# Mutating a helical minibinder against an EthD family reductase

A leucine stands out among small alanines on a helix of the target, an EthD family reductase from Actinomycetes. Charged side chains and neighboring loops complete the site, which a 92-residue minibinder faced with two helices.

Target sequence: MIRYIAVLRRRPGSTTEEFLAAWLGEHRALASALPHVRSVLFQPTANVPGIDQAYDGVGFLDFDSVEDLRRSLASEEALALRAHTATFAEPGSAVRVVVDPGLGSAPERPRRPTESS

Starting binder: SSLAEAVAAAIEQVQEQLAEADDSSENADLQYDALLELVDAALYVVKHRREEEAENGGEDIEEIDQLLKSLRELKREVKRQQQRARRARRRQ

Folding the sequences together gives this model.
């Protein structure tokens, strides 16, 4: 399983409410239409007193393999998704990473600590 | 084709935002960089389709190459406008 992560910030002068309406509405629908996507999870950042947050949301897209992710990103649906991002997120602010959750996972609930390797 | 429609929509969006760009804004470079990112996303999609089309007989290669040409021309235009904006800001 391969996870694509996008961290987004609202446009300057827009409200969190305006951002969430576009992001959790049309943007999430576009993300769900991506070929080969298995899971879509969009999580708004929480308001925590004393913690300043530069970003307004974290999106997670899961794929079965790197190849499925590459095919998805090379799709017309992916282009539409990227174009829609520009309409509600601050230009140039997005952080995008791809992770392999298996590489960082804790071992099965054993009674001993994880060995490094 | 649906590829041509998606690319045309992206080009139109870039062209509209390019015409509305505020070169005096302190955020001007970020705005141009975001337009370049969208053009590059379109280029990625079209280049991948060109590879698939070449492997599958190449029947639509000419159409795909025309899309690439249009996107490369647009990328150059965004870069030219970005450079003009940078020069204008230095003169002030």
């Amino acid at each position: 399983m391969i996870r694509y992560i996008a961290v987004l910030r609202r446009r300057p002068g827009s409200t969190t409410e305006e951002f969430l309406a576009a992001w959790l509405g049309e943007h999430r629908a576009l993300a769900s239409a991506l070929p080969h996507v298995r899971s879509v999870l969009f999580q708004p950042t929480a308001n925590v007193p004393g913690i300043d947050q530069a970003y307004d949301g974290v999106g997670f897209l899961d794929f079965d393999s790197v190849e499925d992710l590459r095919r998805s990103l090379a799709s017309e649906e992916a282009l539409a998704l990227r174009a829609h991002t520009a309409t509600f997120a601050e230009p140039g602010s997005a952080v995008r990473v791809v992770v392999d959750p298996g590489l960082g996972s804790a071992p099965e609930r054993p009674r001993r600590p994880t060995e490094s390797s | 084709s649906s590829l041509a429609e998606a690319v045309a929509a992206a080009i139109e969006q870039v062209q509209e935002q390019l015409a509305e760009a505020d070169d005096s804004s302190e955020n001007a470079d970020l705005q141009y960089d975001a337009l370049l990112e969208l053009v590059d996303a379109a280029l990625y999609v079209v280049k991948h389709r060109r590879e698939e089309e070449a492997e599958n007989g190449g029947e639509d290669i000419e159409e795909i190459d025309q899309l690439l040409k249009s996107l490369r021309e647009l990328k150059r235009e965004v870069k030219r406008q970005q450079q003009r904006a940078r020069r204008a800001r230095r003169r002030q």

All structures were computed, and each mutation's effect was inferred from the modelled interface rather than measured. Each candidate was built on, and compared with, the best design so far, called the parent.

## 1. Position 38

The first candidate had glutamate in place of Leu38, which lay in the binder's second helix against target Arg82 and Ala83. It was predicted to perform on par with the parent and was not kept. Glu38 formed salt bridges with target Arg82 and Arg96, while binder Gln13 lost its hold on Ala83. The charge pairing may simply have offset the lost contacts.

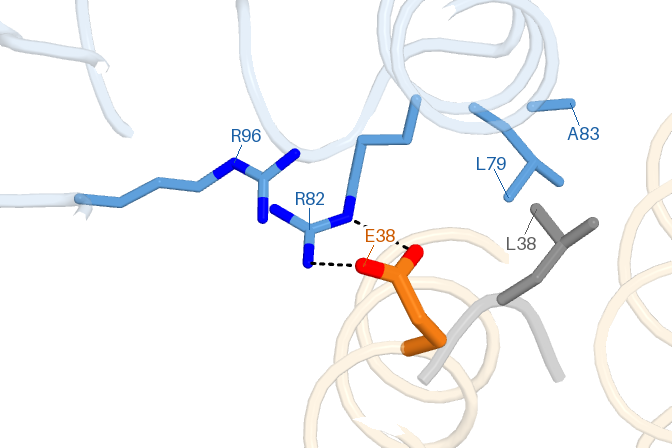
Glutamate in place of Leu38 near target Arg82, Ala83 and Arg96, with the old side chain gray, the new one orange and target residues blue. Here and below, any dashes link polar atoms that lie close in one sampled model; a bond that most other predictions lack is treated as absent in the text.

## 2. Position 37

Glutamine was tested in place of Glu37, a second-helix residue that only grazed target Arg82 and Arg96. Predicted binding was equivalent, and the parent stayed. Gln37 still brushed Arg82, and binder Gln13 again left Ala83. This peripheral negative charge apparently contributed little.

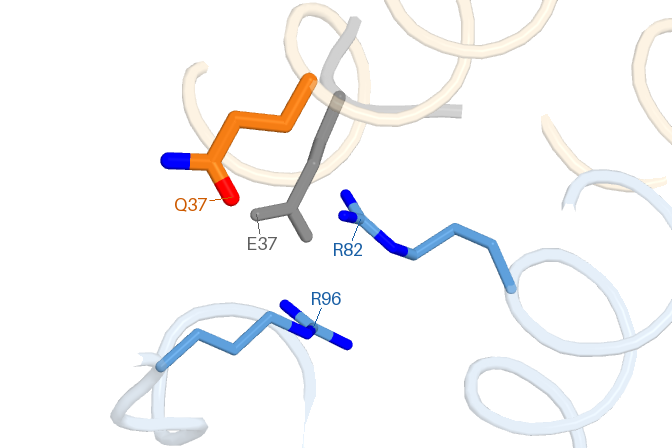
Glutamine in place of Glu37, with target Arg82 and Arg96.

## 3. Position 13

This candidate carried valine in place of Gln13, in the first helix. The glutamine had rested on target Ala83 and hydrogen-bonded to its backbone. The binder was greatly improved in predicted binding and became the parent.

Val13 made only light contact with target Ala83, Ala86 and Thr87. Elsewhere, binder Ala6 settled against Leu79, and binder Gln17 gained a hydrogen bond to the Ala86 backbone. A compact nonpolar side chain may have let the helix seat better on this surface of small residues.

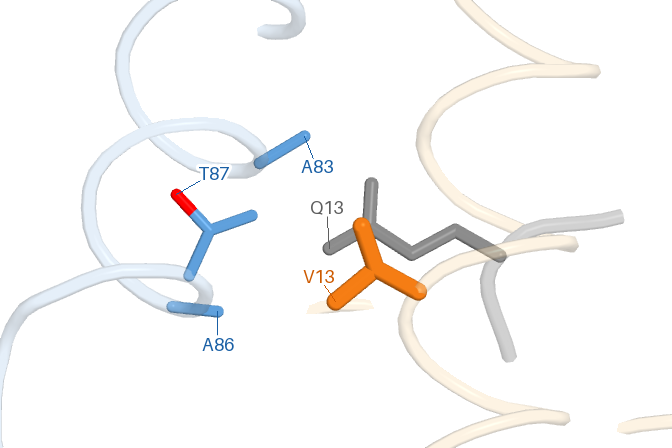
Valine in place of Gln13, with target Ala83, Ala86 and Thr87.

## 4. Position 41

Phenylalanine was introduced in place of Ala41, which barely reached target Leu79 and Arg82 from the second helix. The mutation was classed as enhancing predicted affinity and was carried forward. Phe41 lay against target Ala78, Leu79 and Arg82. Its ring probably covered nonpolar surface that alanine had left open, including the hydrocarbon part of the arginine.

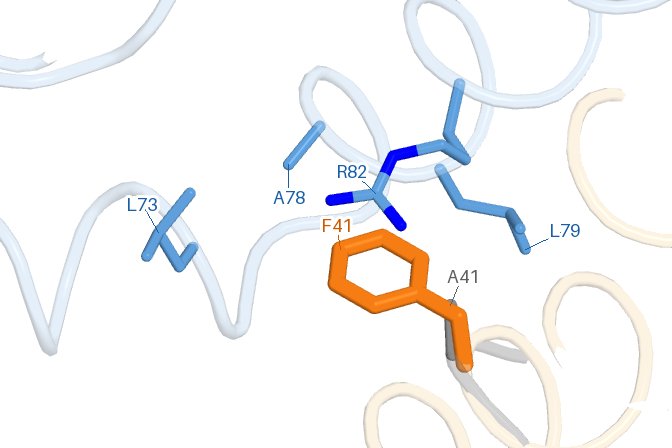
Phenylalanine in place of Ala41, with target Ala78, Leu79 and Arg82.

## 5. Position 22

Next came glutamine in place of Asp22, a binder loop residue with no consistent target contact. The modelled result was a probable wash, and the parent was retained. Gln22 also stayed clear of the target, which likely explained the indifference.

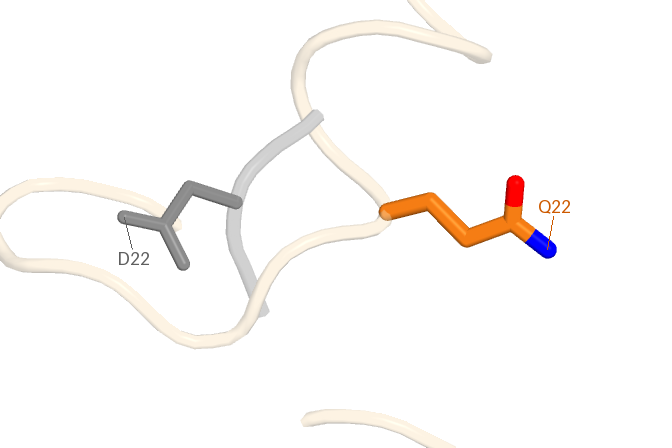
Glutamine in place of Asp22, with the old binder overlaid on the new pose and no target residue near enough to draw.

## 6. Positions 9, 17 and 34

This candidate combined tyrosine in place of Ala9, asparagine in place of Gln17 and glycine in place of Ala34. In the first helix, Ala9 had grazed target Ala83 and Gln17 had bonded to the Ala86 backbone. In the second, Ala34 had rested on target Pro91. When these mutations were introduced, predicted binding improved, and all three entered the parent.

Tyr9 covered target Ala83 and His84, Asn17 kept the backbone bond and added a hydrogen bond to Arg11, and Gly34 only skimmed Pro91 and Gly92. Binder Asn27 and Gln31 gained hydrogen bonds to target Glu90. A closer fit to the target's loops was plausible, but no single mutation could be credited.

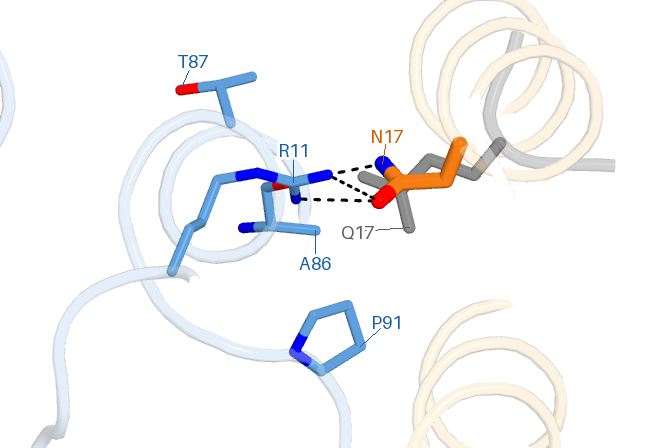
Asparagine in place of Gln17, with target Arg11 and Ala86.

## 7. Positions 3, 27 and 31

The mutations were glutamine in place of Leu3, tryptophan in place of Asn27 and methionine in place of Gln31. Leu3, early in the first helix, lightly touched target Glu76, while Asn27 in the loop and Gln31 in the second helix hydrogen-bonded to Glu90. The variant was predicted to perform worse than the parent and was dropped.

Gln3 remained marginal, Trp27 grazed target Arg9 and Glu90, and Met31 lay on Pro91. The bonds to Glu90 disappeared, as did the salt bridge from binder Arg49 to target Glu76. Loosening at either end of the site could have been responsible.

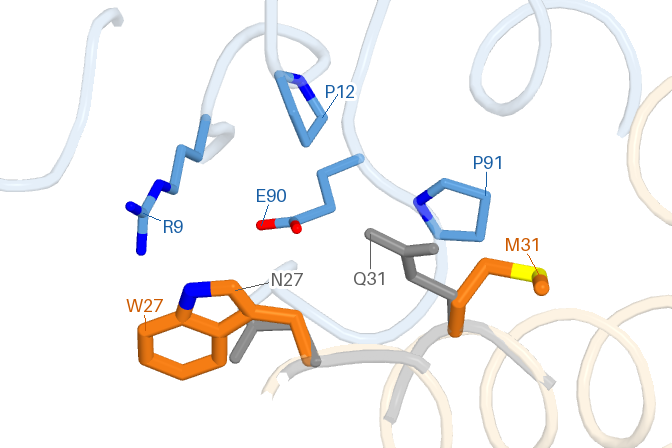
Methionine in place of Gln31 and tryptophan in place of Asn27, with target Arg9, Glu90 and Pro91.

## 8. Positions 41, 44 and 49

The second helix received proline in place of Phe41, arginine in place of Tyr44 and valine in place of Arg49. The original residues had respectively covered the patch around target Leu79, rested on Ala74 and paired with Glu76. Predicted binding was weaker, so the parent stood.

Pro41 retained only target Arg82, and neither Arg44 nor Val49 held a steady contact. Losing the ring and the salt bridge probably mattered, as might proline's tendency to distort helices, but these effects could not be separated.

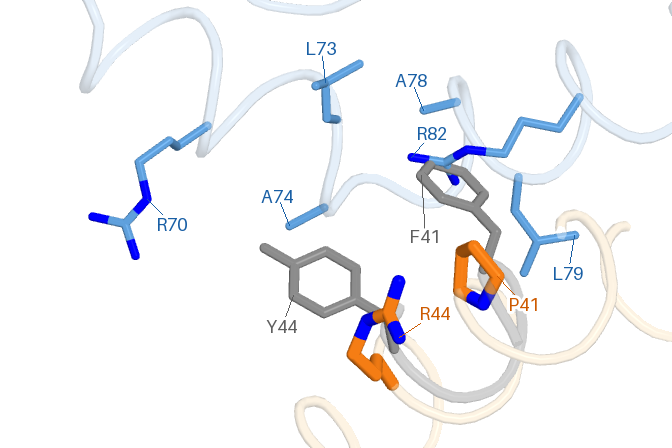
Proline in place of Phe41 and arginine in place of Tyr44, with target Ala74, Ala78, Leu79 and Arg82.

## 9. Position 27

Tyrosine was tested in place of Asn27, the loop residue hydrogen-bonded to target Glu90. The binder was essentially unchanged in predicted binding, and the mutation was not adopted. Tyr27 merely brushed target Arg9 and Glu90. The asparagine's bond therefore seemed dispensable, at least while binder Gln31 remained.

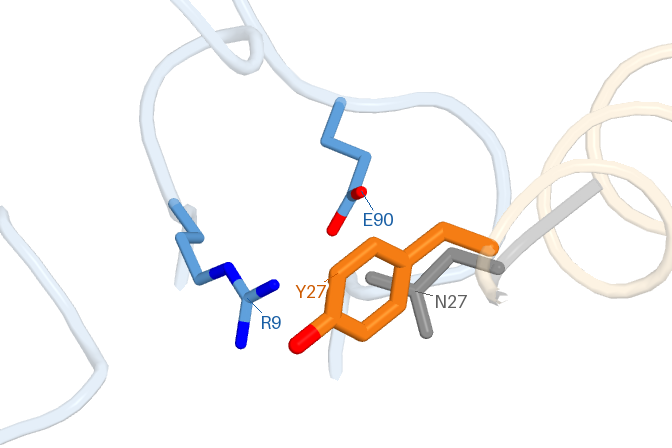
Tyrosine in place of Asn27, with target Arg9 and Glu90.

## 10. Position 44

Arginine in place of Tyr44, which lay on target Ala74, was now examined alone. It was classed as neutral for predicted affinity, leaving the parent as it was. Arg44 made no lasting contact, so the tyrosine's packing appeared to add little. This pointed to positions 41 and 49 as the likelier sources of candidate 8's decline.

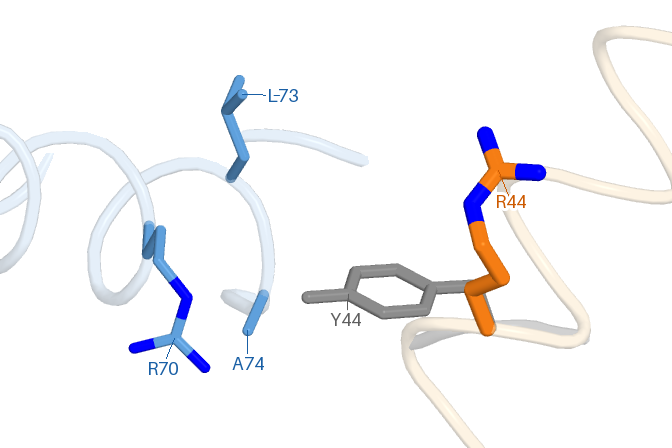
Arginine in place of Tyr44, with target Arg70, Leu73 and Ala74.

## 11. Positions 3, 9 and 17

The first helix received asparagine in place of Leu3, glutamine in place of Tyr9 and serine in place of Asn17. Leu3 had grazed target Glu76, Tyr9 had covered Ala83 and His84, and Asn17 had bonded to Arg11 and Ala86. The modelled result was a probable impairment, and the candidate was set aside.

Asn3 made a backbone hydrogen bond to target Glu76, and Gln9 kept Ala83, but Ser17 only brushed Arg11. Binder Asn27 also lost its bond to Glu90. Serine may have been too short to replace asparagine, although the accompanying mutations left the cause uncertain.

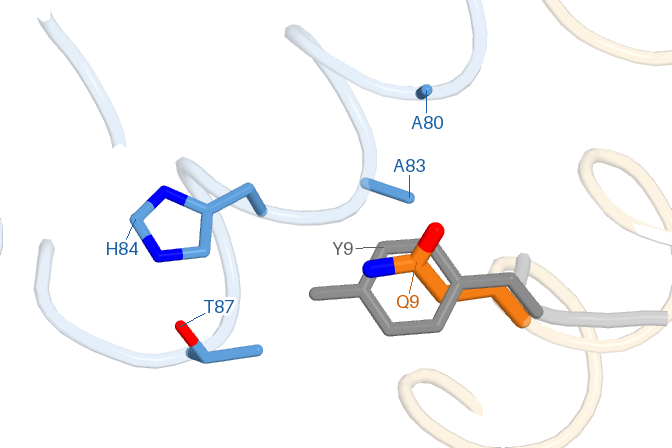
Glutamine in place of Tyr9, with target Ala83 and His84.

## 12. Position 34

This candidate had arginine in place of Gly34, which skimmed target Pro91 and Gly92. With arginine introduced, predicted binding declined, and glycine was kept. Arg34 pressed on both loop residues, but binder Asn17 lost its bond to Ala86, Asn27 its bond to Glu90, and Leu30 its contact with Gly92. The bulky side chain probably held the target loop away from its other partners.

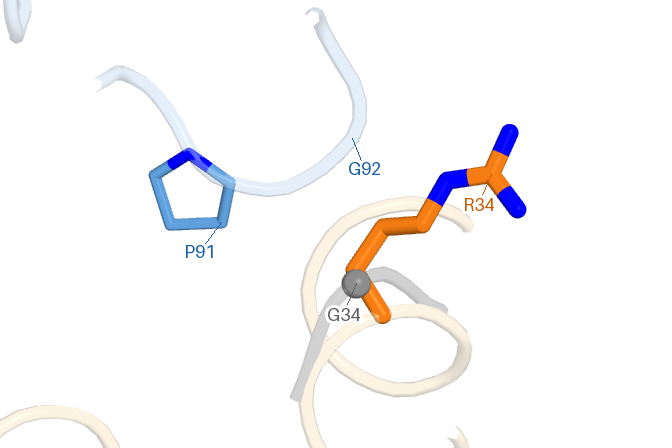
Arginine in place of Gly34, with target Pro91 and Gly92.

## 13. Position 31

Glutamate was tried in place of Gln31, which lay against target Glu90 and hydrogen-bonded to it. The variant was predicted to match the parent and did not replace it. Glu31 brought a like charge close to Glu90 but packed against it and Pro91, while binder Leu30 reached target Ser93. The added packing may have balanced any repulsion.

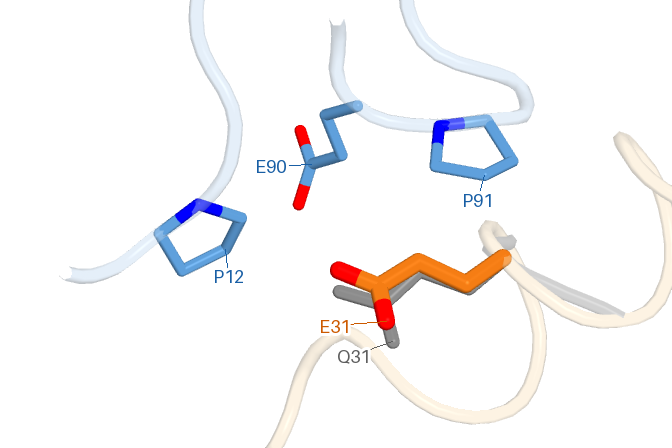
Glutamate in place of Gln31, with target Glu90 and Pro91.

## 14. Positions 3, 7 and 45

The mutations were alanine in place of Leu3, glutamate in place of Val7 and alanine in place of Val45. In the first helix, Leu3 and Val7 had lightly touched target Glu76 and Leu79, respectively; in the second, Val45 had rested on Ala74. Predicted binding was weaker than the parent's, and none was retained.

Ala3 contacted target Glu76 and bonded to it through the backbone, Glu7 lay on Leu79, and Ala45 only grazed Leu79. The salt bridge from binder Arg49 was lost. That loss, the smaller residue at 45 or a charge against the leucine could each have contributed.

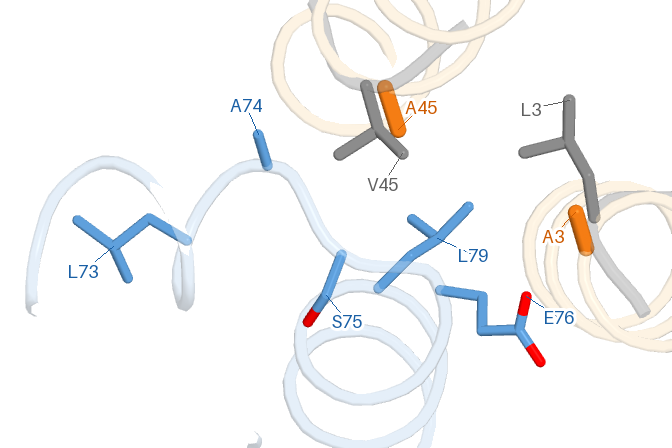
Alanine in place of both Val45 and Leu3, with target Ala74, Glu76 and Leu79.

## 15. Positions 27, 30 and 41

This candidate combined aspartate in place of Asn27, glutamine in place of Leu30 and tyrosine in place of Phe41. Asn27 had bonded to target Glu90, Leu30 had lain on Gly92 from the second helix, and Phe41 had covered Ala78, Leu79 and Arg82. The binder was effectively unchanged in predicted binding, so the parent remained.

Asp27 sat near the like-charged Glu90, and Gln30 kept the Gly92 contact. Tyr41 preserved the ring's packing and added a hydrogen bond to the backbone of target Leu73. Either aromatic residue seemed suitable, though opposing effects may have cancelled.

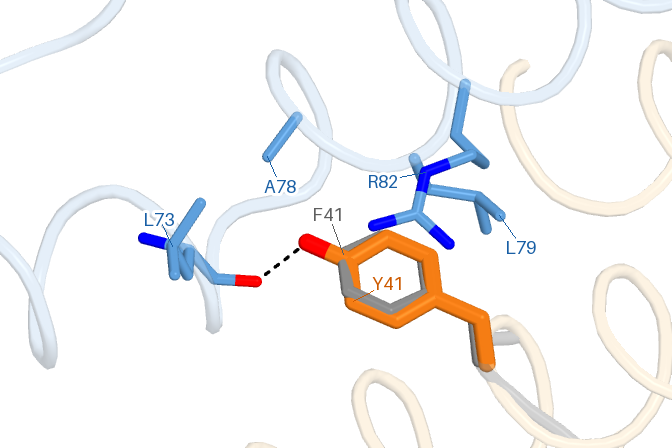
Tyrosine in place of Phe41, with target Leu73, Ala78, Leu79 and Arg82.

## 16. Positions 9, 30 and 44

The binder received arginine in place of Tyr9, glutamine in place of Leu30 and glutamate in place of Tyr44. These positions had contacted target Ala83 and His84, Gly92, and Ala74, respectively. The set was classed as neutral for predicted affinity and was not carried forward.

Arg9 only brushed target Thr87, and Glu44 had no steady partner. Gln30 stayed on Gly92 and hydrogen-bonded to the Pro91 backbone. Either that bond compensated, or neither tyrosine had contributed much.

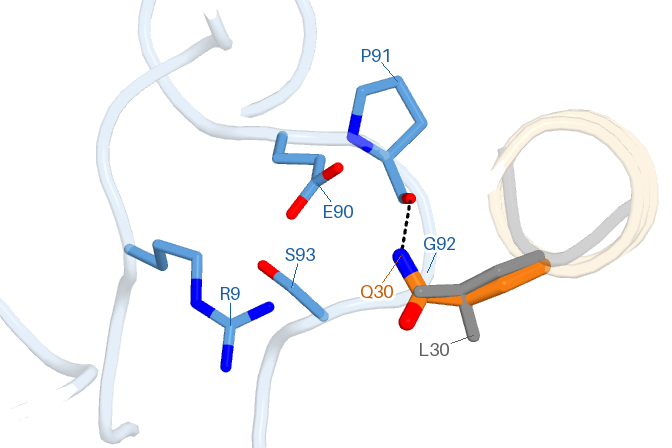
Glutamine in place of Leu30, with target Pro91 and Gly92.

## 17. Position 9

Valine was tested in place of Tyr9, whose ring lay on target Ala83 and His84. The modelled outcome was a probable wash, and the parent was kept. Val9 made no consistent contact, and binder Ser2 and Ala6 stopped packing against Glu76, while Val45 reached Leu79. The ring thus appeared optional, suggesting that candidate 6 owed more to position 17 or 34.

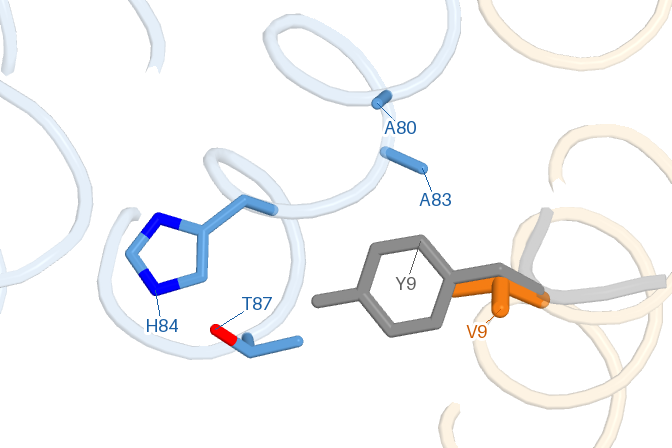
Valine in place of Tyr9, with target Ala83 and His84.

## The best design and what the target favors

Candidate 6 was the best overall, with a confidently modelled interface and far better predicted binding than the starting design. It carried Tyr9, Val13, Asn17, Gly34 and Phe41.

Final binder: SSLAEAVAYAIEVVQENLAEADDSSENADLQYDGLLELVDFALYVVKHRREEEAENGGEDIEEIDQLLKSLRELKREVKRQQQRARRARRRQ

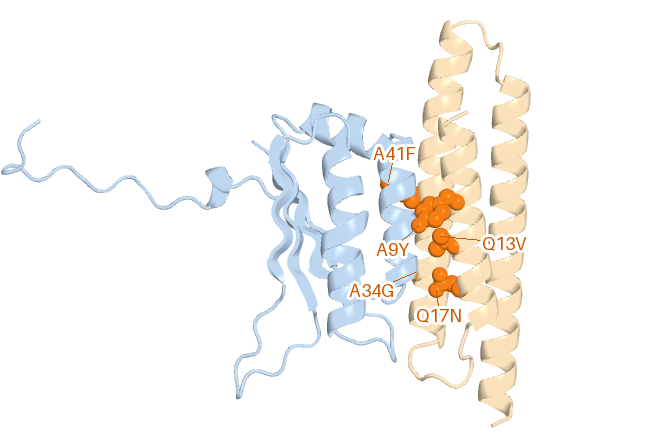
The final complex, with the target pale blue, the binder pale orange and side chains that differ from the start as orange spheres.

The predictions most clearly favored a compact nonpolar residue at binder position 13, facing target Ala86 and Thr87, and an aromatic ring at 41, over Ala78, Leu79 and Arg82. Binder Ala6, Ala10 and Ala42 completed the packing around Leu79. Less directly, the predictions supported asparagine at 17, bonding to target Arg11 and Ala86, and glycine at 34, beside Pro91. Binder positions 9, 22, 27, 30, 31, 37, 38 and 44 tolerated at least some substitutions, and extra polar contacts did not reliably help.

The predictions argued against a bulky residue such as arginine at 34 and, tentatively, against proline at 41. They also favored leaving binder Leu3 and the salt bridge from Arg49 to target Glu76 intact. Every candidate that disturbed either was predicted to bind worse, although each carried several mutations.